# Editing an antibody Fv against a small repressor protein

The surface this antibody covers is a patch of helices and connecting loops on a small repressor protein. It mixes charged side chains of both signs with aromatic and aliphatic ones.

Target: MCYDYSKLAGRIVEKFGTQYNFAIAMGLSERTISLKMNGKVSWKDTEITKACKLLDLETNFIHLYFFKEKVHVCEQR

Starting design: VH: EVQLQQSGAELVKPGASVKLSCTASGFTFTSGFMHWVKQRPEQGLEWIGRIDPLTGNTKYDPKFQGKATITADTSSNAAYLQLSSLTSEDTAVYFCARMGGTSNYWGQGTLVTVSS VL: DIVLTQSPASLAVSLGQRATISCRASESLSLVPFDDLHWYQQKPGQPPKLLIYRASNLASGIPTRFSGSGSRTDFTLTINPVEADDVATYYCQQSLGSPRAFGGGTKLEIK

The two are predicted to dock like this:
Amino acid sequence: MCYDYSKLAGRIVEKFGTQYNFAIAMGLSERTISLKMNGKVSWKDTEITKACKLLDLETNFIHLYFFKEKVHVCEQR
Amino acid sequence: EVQLQQSGAELVKPGASVKLSCTASGFTFTSGFMHWVKQRPEQGLEWIGRIDPLTGNTKYDPKFQGKATITADTSSNAAYLQLSSLTSEDTAVYFCARMGGTSNYWGQGTLVTVSS
Amino acid sequence: DIVLTQSPASLAVSLGQRATISCRASESLSLVPFDDLHWYQQKPGQPPKLLIYRASNLASGIPTRFSGSGSRTDFTLTINPVEADDVATYYCQQSLGSPRAFGGGTKLEIK
């Protein structure tokens, strides 16, 4: 699973300034958020719902933030 | 350098419509919301609504439902505010703004004067 | 809708003294651990300028004589010491709920 989180990252910086502040609001460690943003740890459905509330995102658009596949990078074998 | 450049002042007749523009530069247009704020002469600030340029999704203060329409164009990095069925109550300065947590930028404001 | 009530509506303070402006929200603005309450300064003919974000964080380029405090429903902007350049109208603003809301404003004057 290889997702492009660039739009999500932009929203996080605009709302919270840092990934650290976002992690605090999520009730997660900064390391955990970093691992999720780097594709090392998956997002739970409850975490996506909470992130949308925190970032004022409509849930019918979550695919643009959490499930946008990377072009060419996602062709691992 | 961040800049929000708004269109020029408007003098319009009651019952007409007007479309104001706000062109953004110096930041990623689709990473946050564009907001519109009304300020009547010698009065406070009223939030009209905002748009998510990435999705086109809008939210409005109920007071502006049916009065205001907010749109955005990602190819030109512009947000727009259309005001319909203008009355004297619509005479105001209209600001566009980027009101993120750490990103806070405002346009210079556009005066709309509705006169019979 | 979340209503913000600012007090006082106007305030006259001597140069060098402390000014205190209050903002009360009709609902808690806490999104733990943050409060989504912001303070703006507006001078005539200018757009609003952010002073304080999330209740207590000083915005970039703002002098340390501005500070914010409070949580949940009760918030305070403090200007200490007041300088001549601080003559302006001050607004609180909440970004937790929809619609977003501004307080009614507080005019600060030098007496």

Numbering runs sequentially along each chain, without an antibody numbering scheme. Binder residues carry the label VH or VL, and unlabelled residues belong to the target. Nothing here is measured in a lab: the structures are computed, and each outcome is a model's judgement of the interface.

Each step is made on the best design so far and compared with it. Edits arrive in groups, so any explanation is an inference.

## Step 1: serine in place of VH Asp52, aspartate in place of VH Arg98, tyrosine in place of VL Leu31

This variant ranks far lower, and the model cannot place it reliably on the target. In the starting design, VH Asp52 forms a salt bridge with Arg11 and a hydrogen bond with Tyr65, VH Arg98 pairs with Glu14, and VL Leu31 rests on Leu54. Serine removes one charge and aspartate reverses another, which probably sets acid against acid at Glu14.

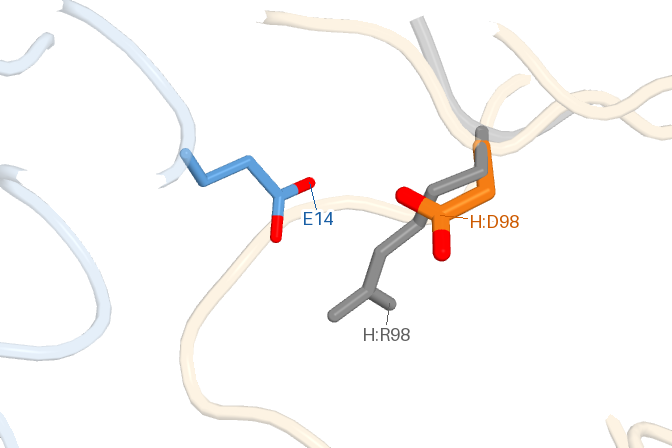
Aspartate in place of VH Arg98 near Glu14, overlaid on the earlier pose, with the old side chain gray, the new one orange and target residues blue. Throughout, dashed lines are the polar contacts of just the one model drawn; some don't hold up in repeat predictions, and the text doesn't count them.

## Step 2: tyrosine in place of VH Gly32, threonine in place of VH Asp52

The calculation strongly disfavors the pair and offers no trustworthy pose. VH Gly32 only grazes Arg11 and Glu14, but that need not mean there is room for a ring. Threonine can form hydrogen bonds, yet lacks the charge that pairs VH Asp52 with Arg11.

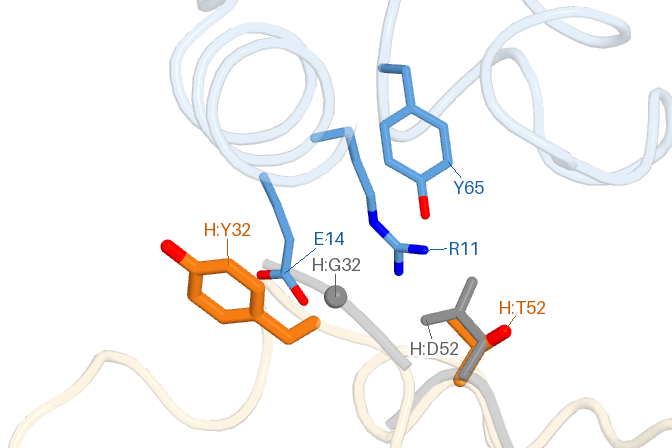
Threonine in place of VH Asp52 and tyrosine in place of VH Gly32, overlaid on the earlier pose with Arg11, Glu14 and Tyr65.

## Step 3: glutamine in place of VH Asp52, histidine in place of VH Lys59

Predicted binding is much weaker, with the placement uncertain. Besides the VH Asp52 link to Arg11, this puts at risk the salt bridges from VH Lys59 to Asp56 and Glu58. Glutamine is neutral and histidine mostly so, making both unlikely substitutes in ion pairs.

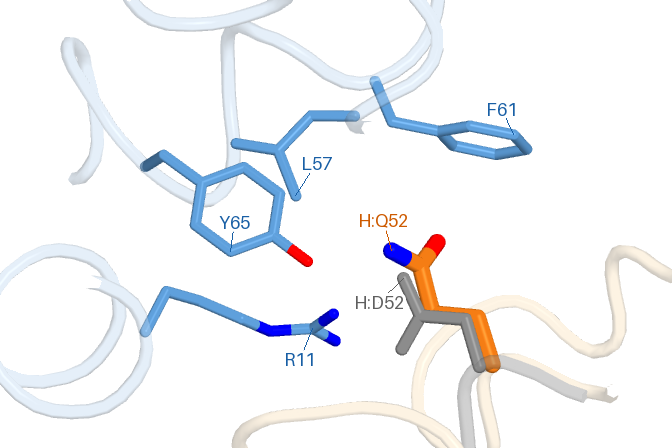
Glutamine in place of VH Asp52, overlaid on the earlier pose among Arg11, Leu57, Phe61 and Tyr65.

## Step 4: methionine in place of VH Phe33, glycine in place of VH Asp52, asparagine in place of VL Phe34

By the model, this design is far less likely to bind, and no dependable complex emerges. VH Phe33 normally lies against Arg11 and Asp56, and VL Phe34 against Phe16 and Asn21, so both lose a broad packing surface. Every replacement of VH Asp52 so far accompanies a large drop, though always alongside other edits.

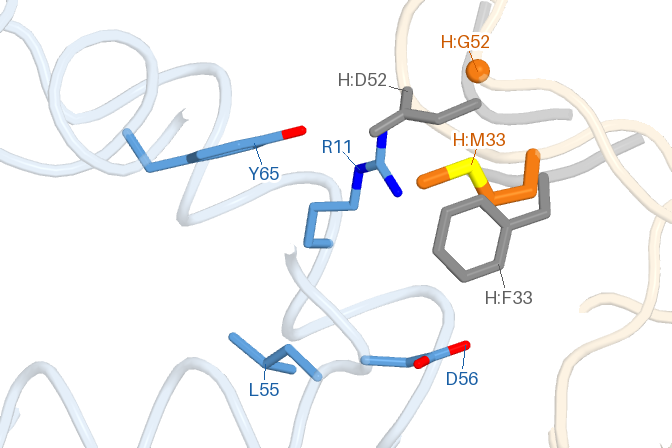
Methionine in place of VH Phe33 and glycine in place of VH Asp52, overlaid on the earlier pose with Arg11, Leu55, Asp56 and Tyr65.

## Step 5: tyrosine in place of VH Ser31, serine in place of VH Leu54, tyrosine in place of VL Arg54

The trio is predicted to bind much worse, and its pose is too doubtful to read. In the starting design, VH Ser31 contacts Gly10, Arg11 and Glu14, while VL Arg54 hydrogen-bonds to the backbone of Lys15 and Phe16. VH Leu54 sits against Lys7, Leu64 and Tyr65, a largely greasy spot that serine would probably leave underfilled. The blame cannot be assigned to one edit.

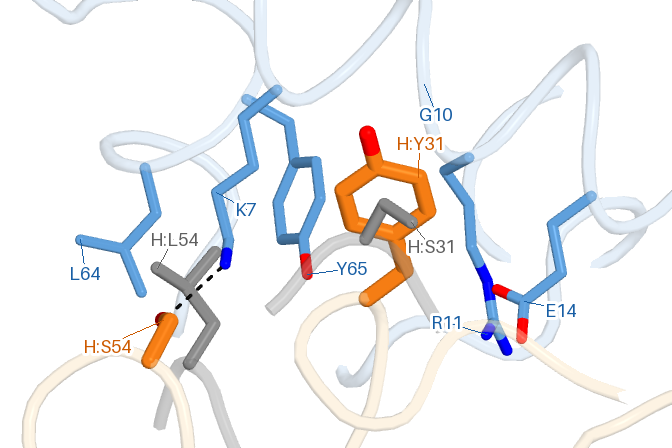
Tyrosine in place of VH Ser31 and serine in place of VH Leu54, with Lys7, Gly10, Arg11, Glu14, Leu64 and Tyr65.

## Step 6: tyrosine in place of VH Gly32, tryptophan in place of VL Phe34

These edits rank far lower, again without a credible binding geometry. Both add bulk, one beside Arg11 and Glu14 and the other against Phe16 and Asn21, so crowding is plausible. Tyrosine at VH 32 is shared with step 2, which makes it a suspect. The starting design remains the best design so far.

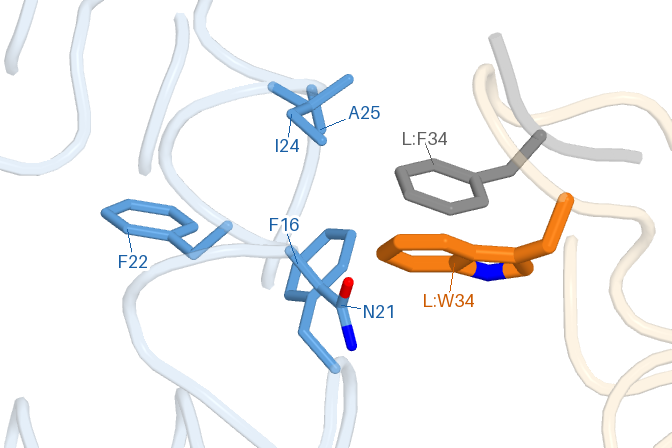
Tryptophan in place of VL Phe34, near Phe16, Asn21, Phe22, Ile24 and Ala25.

## Step 7: glycine in place of VH Asn57, leucine in place of VH Ser103

The calculation favors this pair, and both edits carry forward. VH Asn57 gives up its packing on Phe61, leaving a glycine that just brushes Glu58. Leucine does not keep the contact VH Ser103 makes with Glu14, and VH Gly101 loses a backbone hydrogen bond there.

The benefit may be indirect, since VH Arg50 gains a salt bridge to Glu58. However, VH Asp52 also ends up near that acid, so the contacts explain the result only partly.

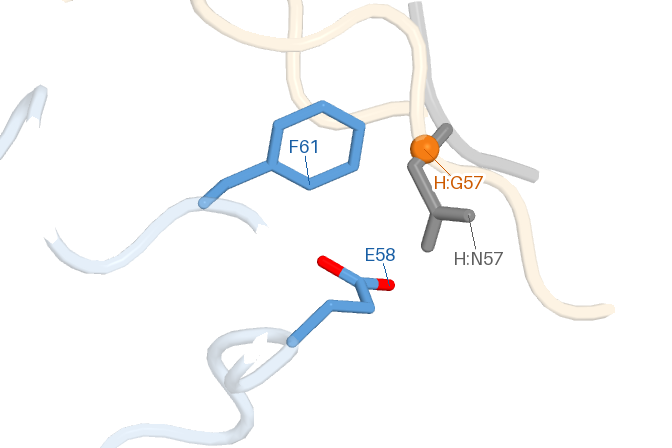
Glycine in place of VH Asn57, beside Glu58 and Phe61.

## Step 8: proline in place of VL Ser98, tyrosine in place of VL Arg100

The model predicts worse binding. Locally the changes look attractive: proline reaches Asp56, which the serine does not steadily do, and tyrosine hydrogen-bonds to Asp56 while removing a positive charge near Lys15. But VH Lys59 stops packing on Asp56 and VH Thr55 loses Tyr65. New VL contacts may come at the expense of VH ones.

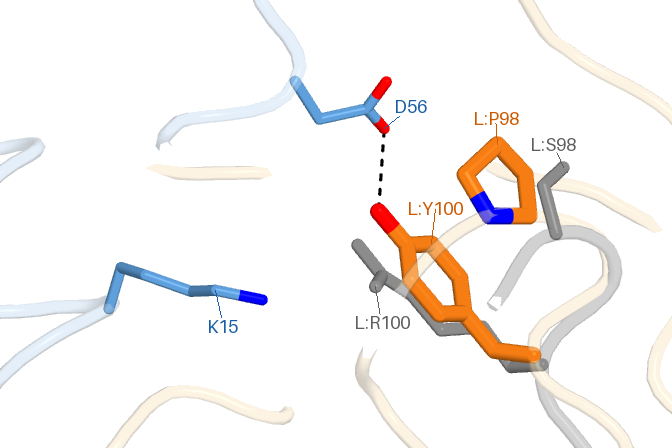
Tyrosine in place of VL Arg100 and proline in place of VL Ser98, with Lys15 and Asp56.

## Step 9: threonine in place of VH Ser31, histidine in place of VH Phe33

This combination ranks lower. Threonine trades a backbone hydrogen bond to Arg11 for packing on Gly10 and a hydrogen bond to Glu14. Histidine packs on Arg11 and Asp56 and hydrogen-bonds to the latter, but the backbone bond from VH 33 to Glu14 disappears. So do the VH Asp52 salt bridge and VH Thr30 backbone bond to Arg11, suggesting that the new polar contacts disturb a better network.

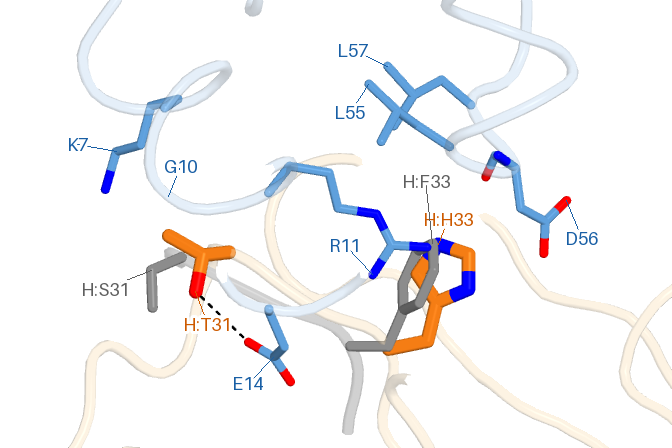
Histidine in place of VH Phe33 and threonine in place of VH Ser31, with Lys7, Gly10, Arg11, Glu14, Asp56 and neighbors.

## Step 10: tyrosine in place of VH Thr55, glutamine in place of VL Asp36

Predicted binding is far weaker, and the model settles on no reliable pose. VH Thr55 nestles against Phe61, Leu64 and Tyr65, where tyrosine may be too large. Glutamine also removes the charge that pairs VL Asp36 with Lys15, though this step cannot show whether that matters.

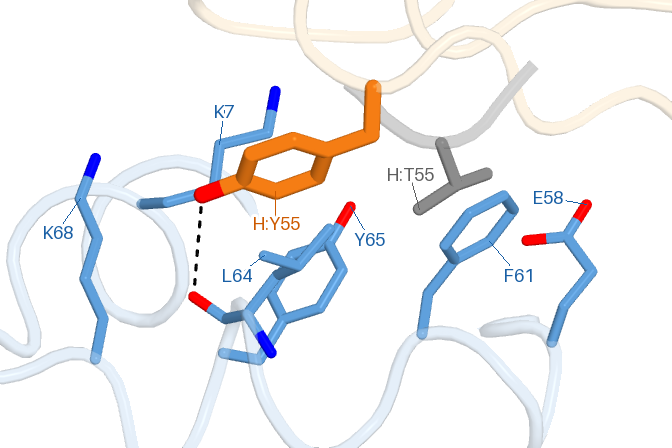
Tyrosine in place of VH Thr55, with Phe61, Leu64, Tyr65 and nearby charged residues.

## Step 11: tyrosine in place of VH Thr30, glutamate in place of VL Asp36

The result is disfavored by the calculation. Glutamate preserves the salt bridge to Lys15, but tyrosine only skims Lys7, whereas VH Thr30 hydrogen-bonds to both Lys7 and Arg11. VH Arg50 also loses its bonds to Asp56. Some packing appears elsewhere, apparently too little to compensate.

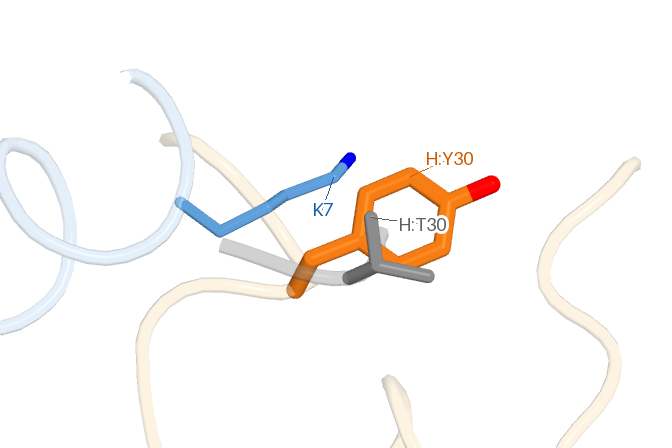
Tyrosine in place of VH Thr30, next to Lys7.

## Step 12: threonine in place of VH Pro53, isoleucine in place of VH Lys59

The model considers this variant less likely to bind. VH 53 stays at the fringe of Arg11 with either residue. The clearer change is at VH 59, where lysine packs on Asp56 and forms a salt bridge with it, while isoleucine hardly reaches it. This acidic loop seems to suit a long, positive partner.

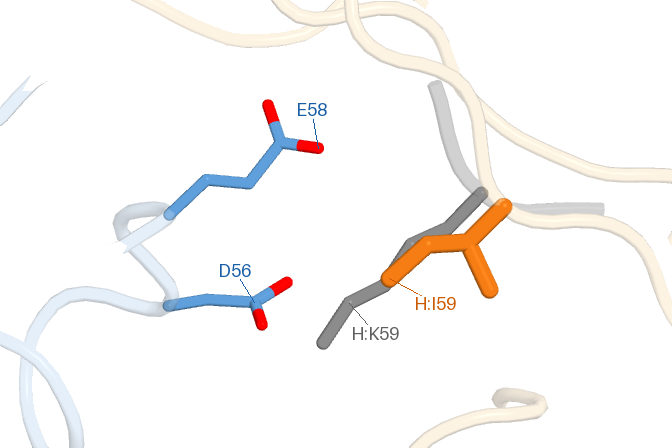
Isoleucine in place of VH Lys59, near Asp56 and Glu58.

## Step 13: histidine in place of VH Gly57, alanine in place of VL Asp36, tyrosine in place of VL Arg100

This set ranks higher and becomes the best design so far. Histidine packs against Glu58 and Phe61, filling space that glycine leaves open, and VH Phe33 gains contact with Leu57. Tyrosine makes no lasting contact but removes a likely repulsion from Lys15.

Alanine gives up the Lys15 salt bridge, so that pair is dispensable here. The gain also survives the loss of the VH Arg50 bridge to Glu58 and of backbone bonds to Arg11.

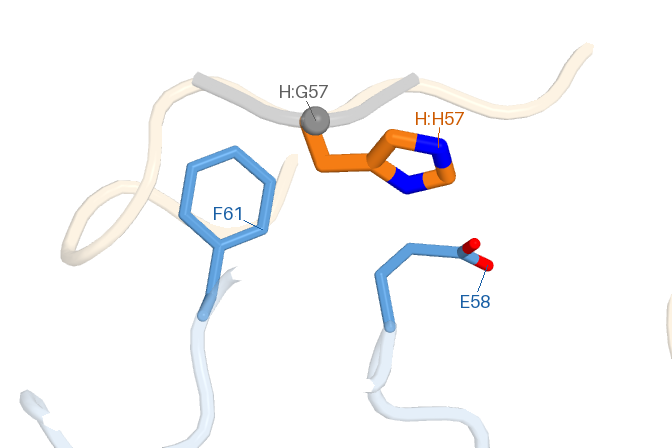
Histidine in place of VH Gly57, with Glu58 and Phe61.

## Step 14: phenylalanine in place of VH Leu54, aspartate in place of VH Gly101, isoleucine in place of VL Tyr100

The design is predicted to bind far worse. Phenylalanine keeps the leucine's partners, Lys7, Leu64 and Tyr65, and neither residue at VL 100 holds a steady contact. Aspartate brings a negative charge to the edge of Glu14 and Lys15, and VH Phe33 loses its backbone bond to Glu14. Repulsion from Glu14 is possible, but the contacts do not account for so large a drop.

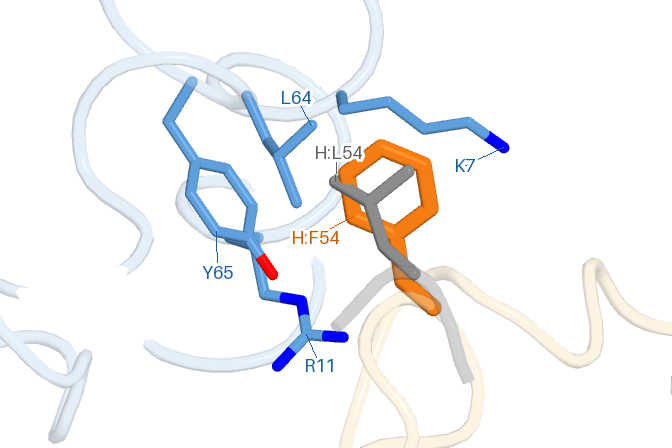
Phenylalanine in place of VH Leu54, among Lys7, Arg11, Leu64 and Tyr65.

## Step 15: leucine in place of VH His57, threonine in place of VL Val32, arginine in place of VL Tyr100

Here the calculation is strongly unfavorable. Leucine still packs on Glu58 and Phe61, VL 32 remains peripheral near Ile24 and Ala25, and arginine finds no stable partner. The telling change may be at VH Phe33, which loses Arg11, Glu14 and Leu57 even as neighboring residues gain backbone bonds. Which edit causes that shift is unclear.

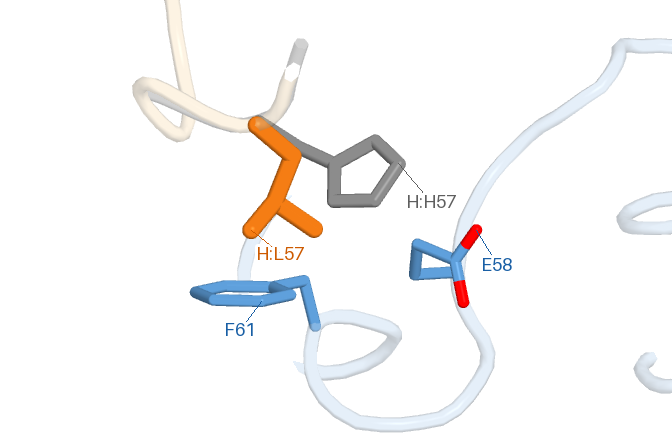
Leucine in place of VH His57, against Glu58 and Phe61.

## Step 16: tyrosine in place of VH Ser31, proline in place of VL Ser98

Predicted binding is stronger, and both edits are kept. By now VH Ser31 only lightly meets Lys7, Gly10 and Arg11. Tyrosine extends to Ser6, packing and hydrogen-bonding there, and its backbone bonds to that of Arg11. Proline firms up a faint contact with Asp56, VL Tyr100 gains a hydrogen bond to the same residue, and VH Lys59 bridges to Glu58.

Both edits appear in lower-ranked designs, in steps 5 and 8, so their value seems to depend on the surrounding residues.

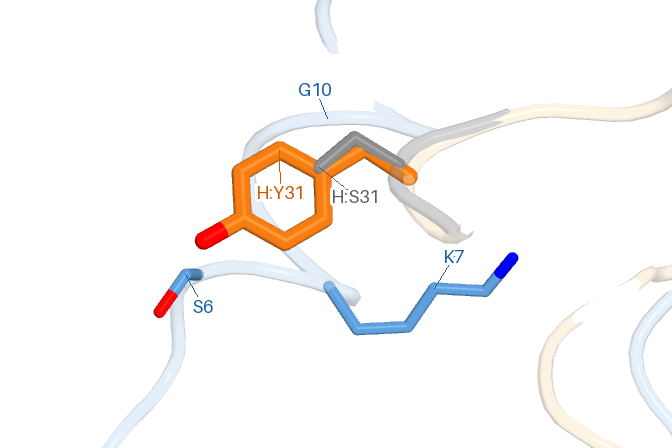
Tyrosine in place of VH Ser31, with Ser6, Lys7 and Gly10.

## Step 17: asparagine in place of VH Gly100, glutamate in place of VL Ser95

The pair ranks lower. Asparagine packs on Glu14, which glycine merely grazes, and VL Arg54 gains contacts with Lys15 and Phe16. Glutamate hovers near Glu14 and Lys15 without forming a salt bridge. An unpaired charge or the loss of glycine's flexibility could be costly, but the contacts alone give no explanation.

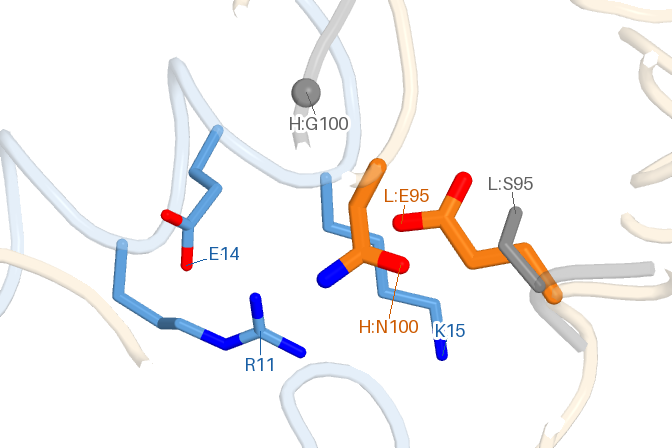
Asparagine in place of VH Gly100 and glutamate in place of VL Ser95, with Arg11, Glu14 and Lys15.

## The resulting design and what the target asks for

The best design overall comes from step 16. It ranks far above the start, with a confidently predicted interface, and carries VH Tyr31, His57 and Leu103 together with VL Ala36, Pro98 and Tyr100.

Final design: VH: EVQLQQSGAELVKPGASVKLSCTASGFTFTYGFMHWVKQRPEQGLEWIGRIDPLTGHTKYDPKFQGKATITADTSSNAAYLQLSSLTSEDTAVYFCARMGGTLNYWGQGTLVTVSS VL: DIVLTQSPASLAVSLGQRATISCRASESLSLVPFDALHWYQQKPGQPPKLLIYRASNLASGIPTRFSGSGSRTDFTLTINPVEADDVATYYCQQSLGPPYAFGGGTKLEIK

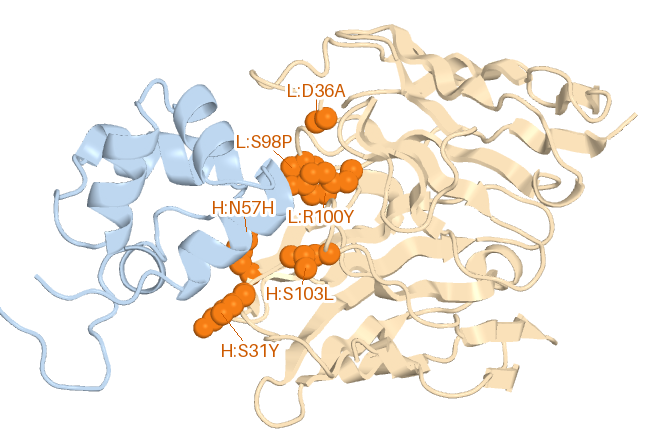
The whole final complex, with the target pale blue, the binder pale orange and side chains that differ from the start as orange spheres.

The predictions favor matching the target's charges. VH Arg50 and VH Lys59 meet Asp56, the lysine also reaches Glu58, and VH Arg98 pairs with Glu14. VH Asp52 hydrogen-bonds to Tyr65 and pairs with Lys7 in this design, rather than Arg11. Lys15 does not appear to need an acidic partner.

They also favor well-fitted packing: VH Phe33 on Arg11, Asp56 and Leu57, VH Leu54 and VH Thr55 on the patch around Phe61, Leu64 and Tyr65, and VL Leu31, Pro33 and Phe34 across Phe16, Asn21 and Ile24. In this setting, rings suit VH 31, VH 57, VL 98 and VL 100, while a small polar residue suits VH 30.

Since no edit is tested alone, the cautions are provisional. The predictions argue against neutralizing VH Asp52 or VH Lys59, adding acids near Glu14, putting tyrosine at VH 30, 32 or 55, and gaining contacts at the cost of those made by VH Phe33.